# A minibinder at the surface of an archaeal PsbP domain

A tyrosine stands on a strand of the PsbP C-terminal domain-containing protein from a Thermoprotei archaeon, offering a partner both an aromatic face and a hydroxyl group. The site around it includes hydrophobic side chains, an acidic loop and a second loop bearing leucine, glycine and serine.

Target sequence: MSETSDQEFELFAAYKISIEYPSGWEIQIKALKRDQGVVSFKSKNEECVCTLTWGPLKGVQKKFSDPEEQAQSVIDGFREKSGIKDFALLEKRRLTINGHEAAMLRVKAKLKLGSLLSRTWLSSNIQALYLYCDETERYLIVYALSPPQEDDYLNIFSHMIQSLKCH

Starting minibinder, 66 residues: MDQFDMDKADAARLQITKDLKYIYPDNPELVERYKAAMEKMSLDELNVLFDIIKEMYEEARRRRGE

The two are predicted to dock like this:
């Protein structure tokens, strides 16, 4: 029994947006409006945070024609940032999430922590999904930060984005 | 704040929390108060706090012989 089921999931839902998240993770709601939300899910051991955010679709469409363009812009930004080193793009692809075109990315990088005098660099795995919902005129983003050695967080992120509903 | 800044803020909060749990292993309420305060901090404020807490962490490690 215990070996065959390592992770159960629960449902978060608001304003016709829903996502499954791992059971027992801490939920922190930073904003919750129909056209603007920020909801974070933190793992019990506080190694991983996954954040669902949404906002007006017109805001992102001023810059990007589709989610893949947005994902590429984020990747390009990571390559240019001075507080990042050892950047590696591991995956970027188009996918369909519950009938909506989306794009996802996965990168590894070291992130500089602390002030300018700090010499601390944290090895990190970063994942993101970008989705545009025409029905509700909202963009959605799911992004996660986790340790690079933990494959479980890759499977958790995959489950969360496949469960995402935007209307 | 762009997604890069949000990822760095998340990383700082997670690492600060880890250090605080080492510094105060018997005071989870204090750690929870820090966590709540950190959610209201800018990235610049989090970076300053990170430096302070890291120094306290290193001092705690020295006192424990680690």
């Amino acid at each position: 029994m215990s070996e065959t089921s390592d992770q159960e999931f629960e449902l978060f839902a608001a304003y016709k947006i829903s996502i499954e998240y791992p059971s027992g993770w801490e939920i922190q709601i930073k904003a919750l409006k129909r056209d603007q939300g920020v909801v974070s899910f933190k793992s019990k051991n506080e190694e991983c945070v996954c954040t669902l955010t949404w906002g007006p679709l017109k805001g992102v469409q001023k810059k990007f024609s589709d989610p893949e363009e947005q994902a590429q812009s984020v990747i390009d930004g990571f390559r240019e940032k001075s507080g990042i080193k050892d950047f590696a793009l591991l995956e970027k692809r188009r996918l369909t999430i519950n009938g909506h075109e989306a794009a996802m990315l996965r990168v590894k990088a070291k992130l500089k922590l602390g002030s300018l005098l700090s010499r601390t660099w944290l090895s990190s795995n970063i994942q993101a999904l970008y989705l545009y919902c025409d029905e509700t005129e909202r963009y959605l983003i799911v992004y996660a930060l986790s340790p690079p050695q933990e494959d479980d967080y890759l499977n958790i992120f995959s489950h969360m984005i496949q469960s995402l509903k935007c209307h | 704040m762009d997604q890069f800044d949000m990822d760095k803020a998340d990383a700082a909060r997670l690492q600060i929390t880890k250090d605080l749990k080492y510094i105060y292993p018997d005071n989870p309420e204090l750690v929870e108060r820090y966590k709540a305060a950190m959610e209201k901090m800018s990235l610049d404020e989090l970076n300053v706090l990170f430096d302070i807490i890291k120094e306290m962490y290193e001092e705690a490690r020295r006192r424990r012989g680690e």

Every structure and binding effect described here is a computational prediction, not a measurement.

The binder's first helix runs past that tyrosine, target Tyr143, toward target Glu46 in the acidic loop. Its second helix meets charged strand residues, and its third lies against the loop around target Gly114. Each variant is compared with the parent sequence, the best design so far, and its mutations are carried forward only if predicted binding improves.

## The first helix and the flanking loops

Under p.Lys8Arg and p.Lys18Arg, the interface is predicted to become stronger. Binder Arg8 keeps the lysine's hydrogen bond to the backbone of target Lys112 and adds packing there. Binder Lys18 has no steady partner, whereas Arg18 rests against target Glu46 and hydrogen bonds to its backbone. Arginine's broad guanidinium group plausibly reaches backbone carbonyls more readily, though neither mutation can be credited alone. Both enter the parent sequence.

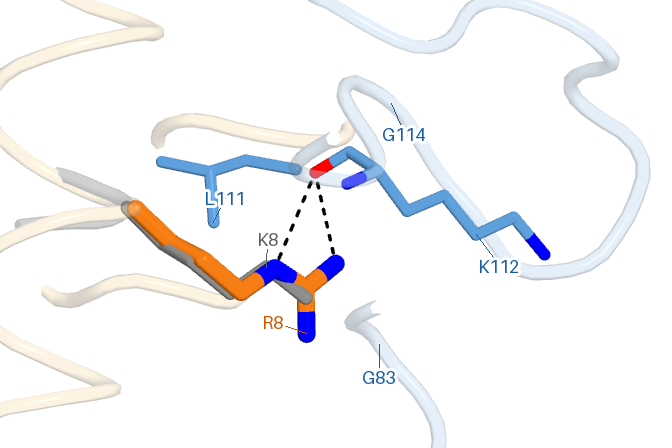
The p.Lys8Arg site, with the old side chain gray, the new one orange, and target Gly83, Leu111, Lys112 and Gly114 blue. Only one of the repeated predictions is pictured each time, with dashes for its possible hydrogen bonds; the text follows the consensus of the predictions, so the two can differ.

In models of the complex, the p.Asp7Phe variant binds more favorably than the parent sequence. The aspartate lies against target Ile126 alone, while the phenyl ring also reaches target Phe78 and Tyr143. Nearby, binder Gln3 and Asp10 gain hydrogen bonds to target Tyr130 and Tyr143, respectively. The likely benefit is that a hydrophobic patch now buries a nonpolar group in place of a charge. Phe7 joins the parent sequence.

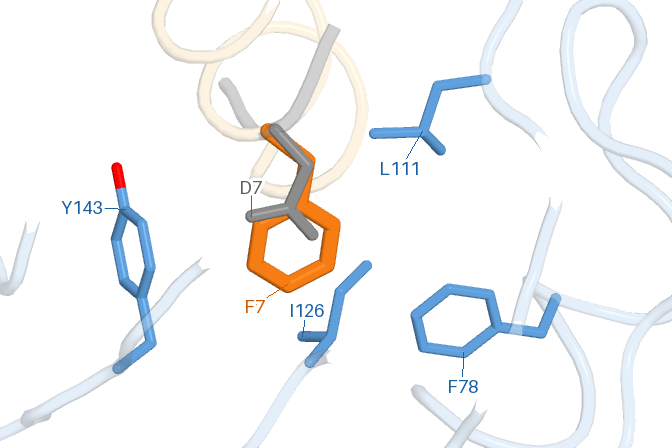
The p.Asp7Phe mutation among target Phe78, Leu111, Ile126 and Tyr143.

When p.Phe7Leu and p.Asp51Asn are introduced, predicted binding holds steady. Leucine touches the same target residues as phenylalanine, suggesting that the patch does not require a ring. In the third helix, Asn51 keeps a hydrogen bond to target Ser115 but gives up the bond to its backbone and the contact with target Gly114.

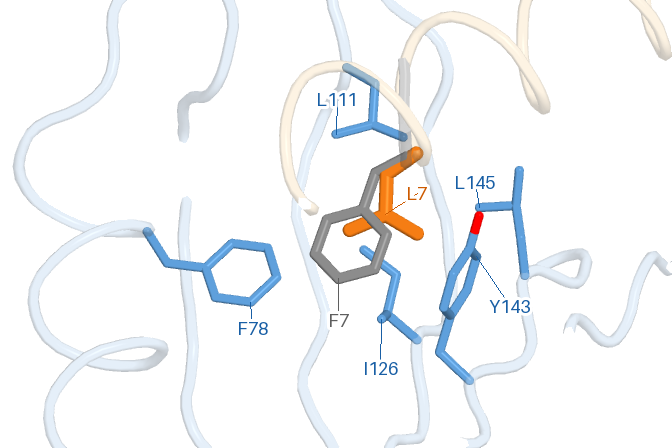
The p.Phe7Leu mutation beside target Phe78, Ile126, Tyr143 and Leu145.

With p.Gln15Gly and p.Asp51Asn, the modelled complex seems more loosely bound. Glycine removes the contact with target Leu113, and binder Arg18 lets go of target Glu46. Asn51 sheds the same contacts as in the preceding variant, where it is tolerated, so suspicion falls on the loss of the Gln15 side chain.

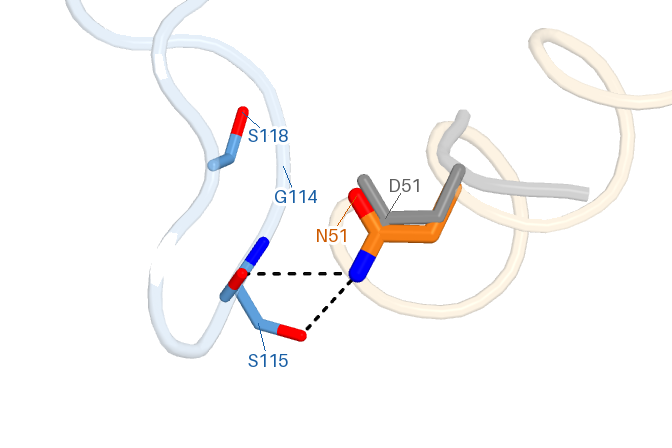
The p.Asp51Asn mutation near target Gly114, Ser115 and Ser118.

The p.Ala12Phe mutation gives a worse predicted binder. Alanine only grazes target Leu113, and phenylalanine settles against it, but binder Lys54 loses its hydrogen bond to target Thr120. Bulk here may disturb how the target loop fits against the first and third helices.

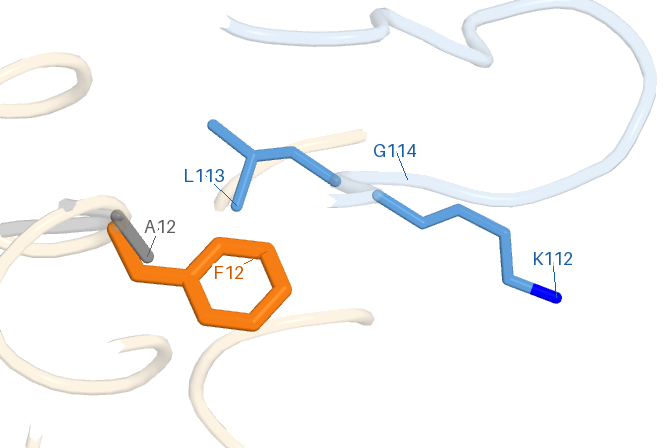
The p.Ala12Phe mutation beside target Lys112, Leu113 and Gly114.

## The hydrophobic patch and its rim

Computed binding is essentially unaltered for p.Phe4Trp with p.Phe50Trp. Binder Trp4 retains the contacts with target Val74, Gly77, Phe78, Lys81 and Ile84, adding a hydrogen bond to the Val74 backbone. Binder Trp50 covers target Leu113, Gly114 and Thr120 as before. Phenylalanine apparently suffices at both sites.

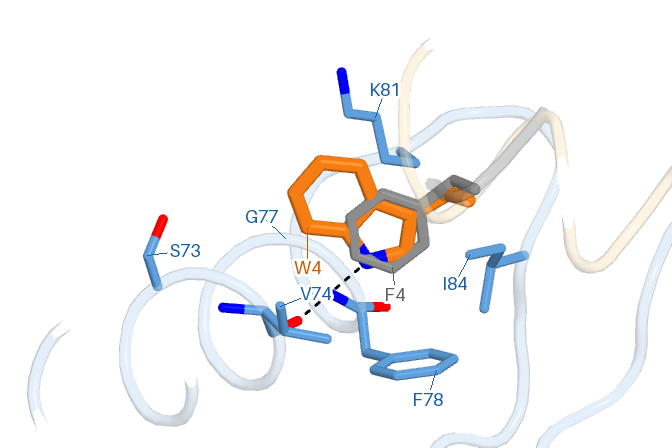
The p.Phe4Trp mutation with target Val74, Gly77, Phe78, Lys81 and Ile84.

Under p.Asp10Val and p.Ala12Arg, the interface is expected to become far weaker. Binder Val10 stays on target Val49 but trades the packing and hydrogen bond at Tyr143 for contact with Leu145. Binder Arg12 meets target Leu113 and takes over the bond to the Lys112 backbone, while binder Arg8 shifts to the backbone of target Ser82. The bond from binder Arg18 to target Glu46 also disappears. Together the mutations seem to unsettle much of the first helix.

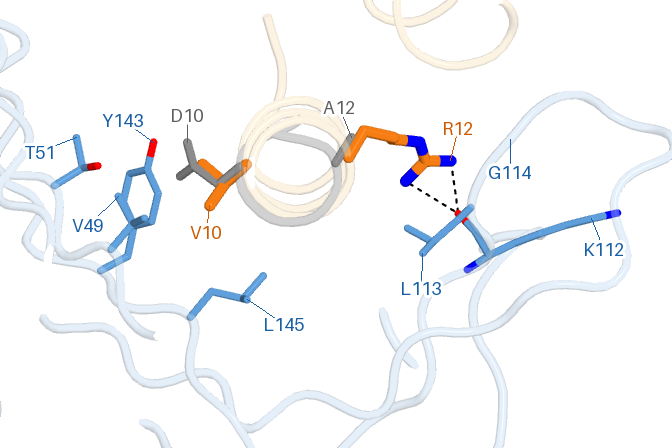
The p.Asp10Val and p.Ala12Arg mutations with target Val49, Lys112, Leu113, Tyr143 and Leu145.

In the modelled complex, the p.Phe7Tyr variant binds about as favorably as the parent sequence. The ring still sits against target Phe78, Ile126 and Tyr143, and its hydroxyl gains no hydrogen bond to the target, which may be why it adds nothing.

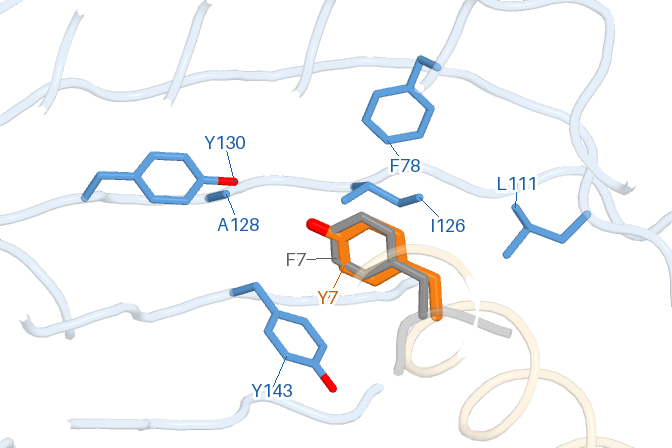
The p.Phe7Tyr mutation among target Phe78, Ile126, Tyr130 and Tyr143.

## Across the target's strands

When p.Glu39Gln is introduced into the second helix, computed binding stays level. Glutamate forms a salt bridge with target Lys42 and a backbone hydrogen bond with target Lys30. Glutamine loses both but hydrogen bonds to target Gln28, which both side chains touch, so the exchange may roughly balance.

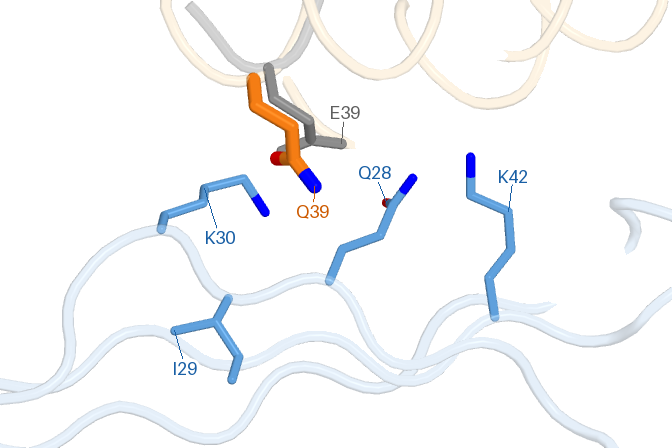
The p.Glu39Gln mutation near target Gln28, Ile29, Lys30 and Lys42.

With p.Met6Gln and p.Glu45Gln, the predicted complex seems just as tightly bound. Binder Met6 leans on target Tyr143, whereas Gln6 only brushes it, and binder position 45 has no lasting contact in either form. The methionine's packing appears to contribute little.

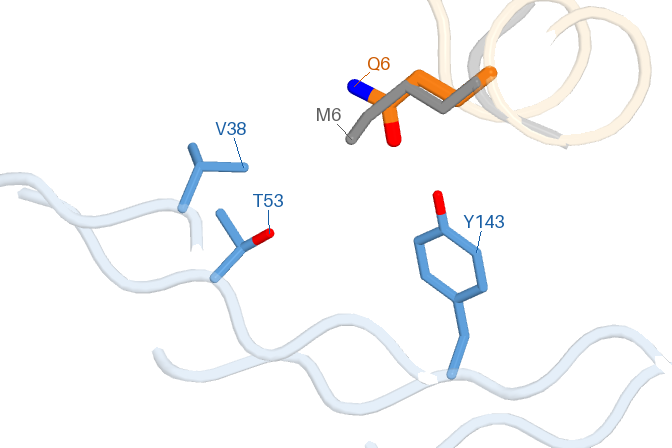
The p.Met6Gln mutation with target Val38, Thr53 and Tyr143.

Pairing p.Asp10Gly with p.Glu39Gln brings no appreciable change in predicted binding. Glycine abandons target Val49 and Tyr143 and scarcely reaches Leu145, which binder Phe7 now contacts. Binder Gln39 again bonds to target Gln28. The hydrogen bond from Asp10 thus looks dispensable, and its loss alone is unlikely to explain the large decline in the Val10 variant.

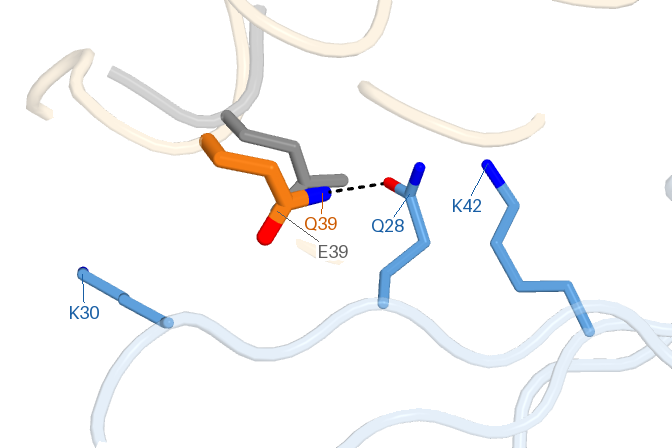
The p.Glu39Gln mutation beside target Gln28, Lys30 and Lys42.

## Around the Leu113 and Glu46 loops

Weaker binding is computed for p.Phe7Trp with p.Ala12Lys. Tryptophan keeps the phenylalanine's partners and adds target Val74. Binder Lys12, like Arg12 earlier, lies against target Leu113 and bonds to the Lys112 backbone, while binder Arg8 loses that bond. The repetition suggests competition for the loop, although an oversized ring at position 7 cannot be excluded.

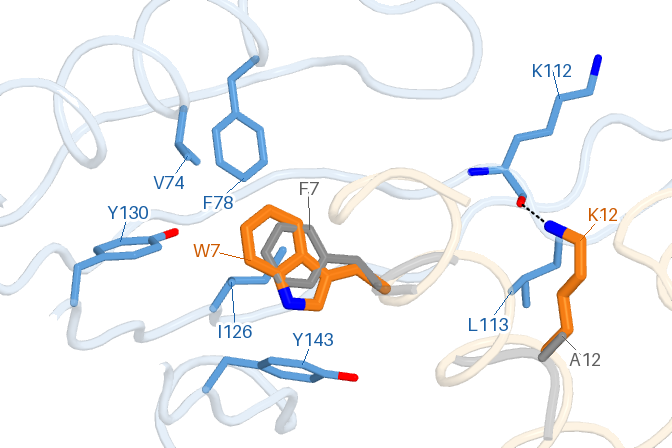
The p.Phe7Trp and p.Ala12Lys mutations with target Val74, Phe78, Lys112, Leu113 and Tyr143.

Under p.Gln15Tyr and p.Phe50Tyr, the interface is predicted to weaken. Binder Tyr15 reaches target Leu122 as well as Leu113, and binder Tyr50 preserves the phenylalanine's contacts. Binder Arg18, however, loses its bond to the backbone of target Glu46, as it does in the Gly15 variant. That loss may outweigh the added packing.

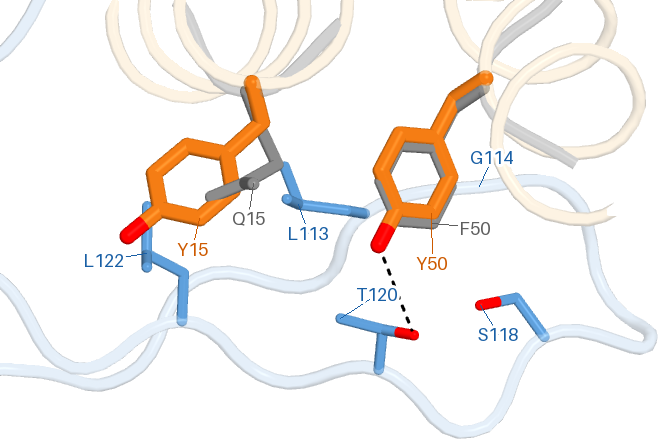
The p.Phe50Tyr and p.Gln15Tyr mutations with target Leu113, Gly114, Thr120 and Leu122.

As modelled, the variant carrying p.Arg13Gln and p.Lys21Arg binds about as well as the parent sequence. Gln13 removes a positive charge close to target Lys30 and hydrogen bonds to target Lys42, but binder Glu39 loses its links to both lysines. Binder Arg21 maintains the salt bridge to target Glu46. Gains and losses plausibly cancel.

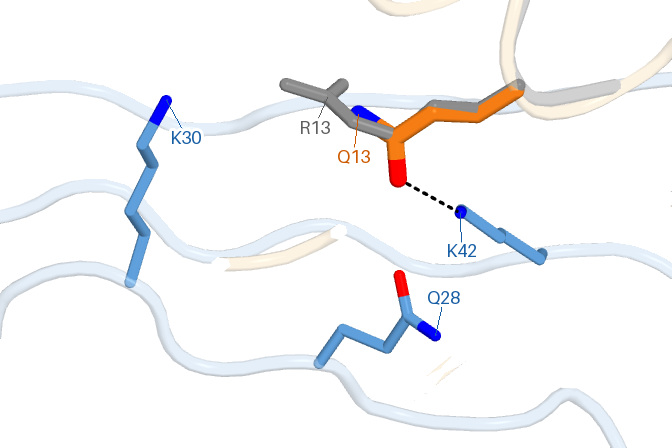
The p.Arg13Gln mutation near target Gln28, Lys30 and Lys42.

When p.Asp10Gln and p.Asn47Glu are introduced, predicted binding declines. Binder Gln10 remains on target Val49 and bonds to Thr51 in place of Tyr143. Binder Glu47 touches target Gly114 and Ser115 but lacks the asparagine's hydrogen bond to the Gly114 backbone. An amide can donate such a bond and a carboxylate cannot, a possible cause that this pair does not isolate.

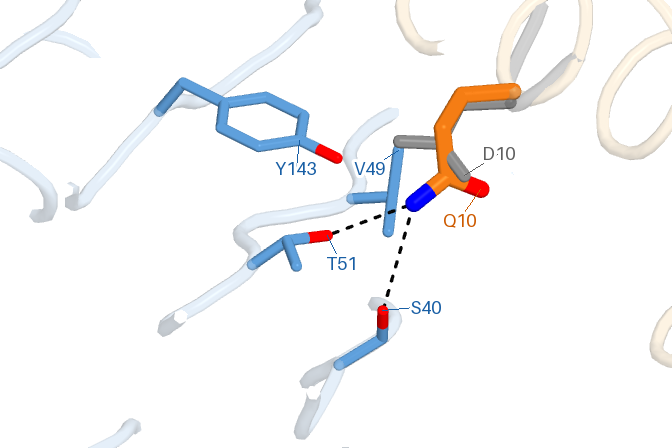
The p.Asp10Gln mutation with target Ser40, Val49, Thr51 and Tyr143.

With p.Lys21Glu and p.Phe50Asn, the computed complex seems looser. Binder Glu21 puts a like charge beside target Glu46, replacing a salt bridge. Binder Asn50 touches target Gly114 but leaves Leu113 and Thr120. Repulsion and lost nonpolar packing could both contribute.

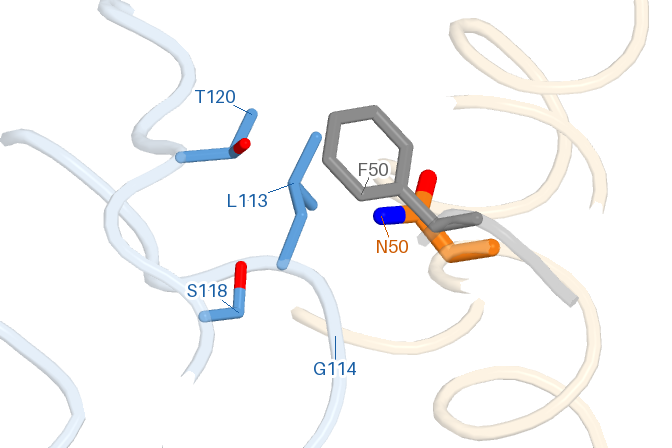
The p.Phe50Asn mutation beside target Leu113, Gly114, Ser118 and Thr120.

Combining p.Ala11Arg and p.Gln15Leu yields a poorer predicted binder. Where alanine skims target Leu111, Leu113 and Leu122, arginine presses against them and hydrogen bonds to target Ser124. Binder position 15 switches from target Leu113 to Leu122, and binder Arg18 again releases target Glu46. The new local contacts may come at the expense of fit farther along the helix.

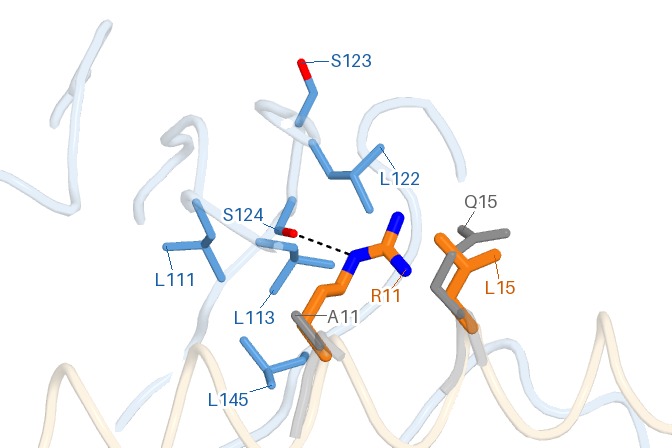
The p.Ala11Arg and p.Gln15Leu mutations among target Leu111, Leu113, Leu122 and Ser124.

For p.Ala12Val with p.Leu14Tyr, the computed result is weaker binding. Valine makes fuller contact with target Leu113 than alanine does. Binder Tyr14 keeps target Glu46 but exchanges Val49 for Glu47 and Leu122, while binder Asp10 and Thr17 part from target Tyr143 and Glu46, respectively. Crowding at position 12 would fit the earlier variants, though the tyrosine may share responsibility.

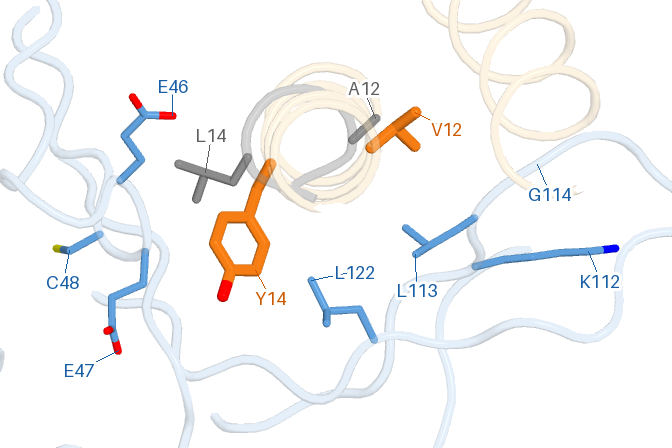
The p.Leu14Tyr and p.Ala12Val mutations with target Glu46, Glu47, Leu113 and Leu122.

## The whole interface

The best design carries p.Asp7Phe, p.Lys8Arg and p.Lys18Arg. It is predicted to bind far better than the starting design, and its interface is modelled with confidence.

Final sequence: MDQFDMFRADAARLQITRDLKYIYPDNPELVERYKAAMEKMSLDELNVLFDIIKEMYEEARRRRGE

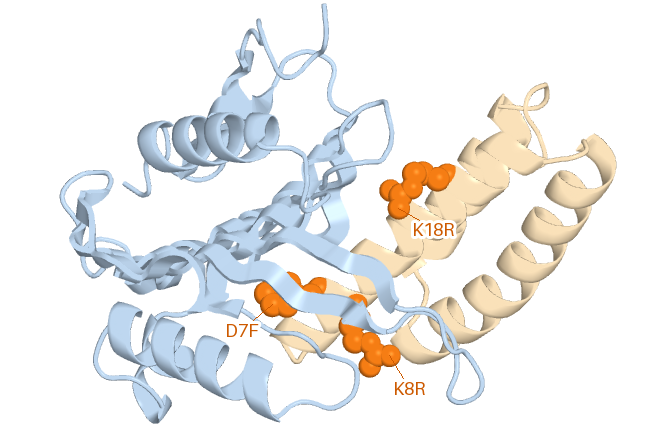
The final complex, with the target pale blue, the binder pale orange and the side chains that differ from the start as orange spheres.

The predictions favor a hydrophobic side chain at binder position 7, against target Phe78, Ile126 and Tyr143. Phenylalanine outperforms aspartate there, and tyrosine and leucine appear comparable to it. Aromatic rings at binder positions 4 and 50 cover the target's helix and its Leu113 loop, with no evident gain from tryptophan.

Around this packing, the favored binder has arginines at 8 and 18 to reach loop backbones, a positive charge at 21 facing target Glu46, and Asn47 bonded to target Gly114, although this evidence comes from paired mutations. Binder positions 6, 13, 39 and 51 tolerate the neutral amides tried, and position 10 tolerates glycine.

The predictions disfavor enlarging binder Ala12, since every variant that does so fares worse, including phenylalanine alone. More tentatively, they favor keeping Ala11, Leu14 and Gln15, and avoiding an acid at 21 or 47 or a small polar residue at 50. Added packing brings no predicted benefit in any variant where a binder arginine loses its hold on the backbone of target Lys112 or Glu46.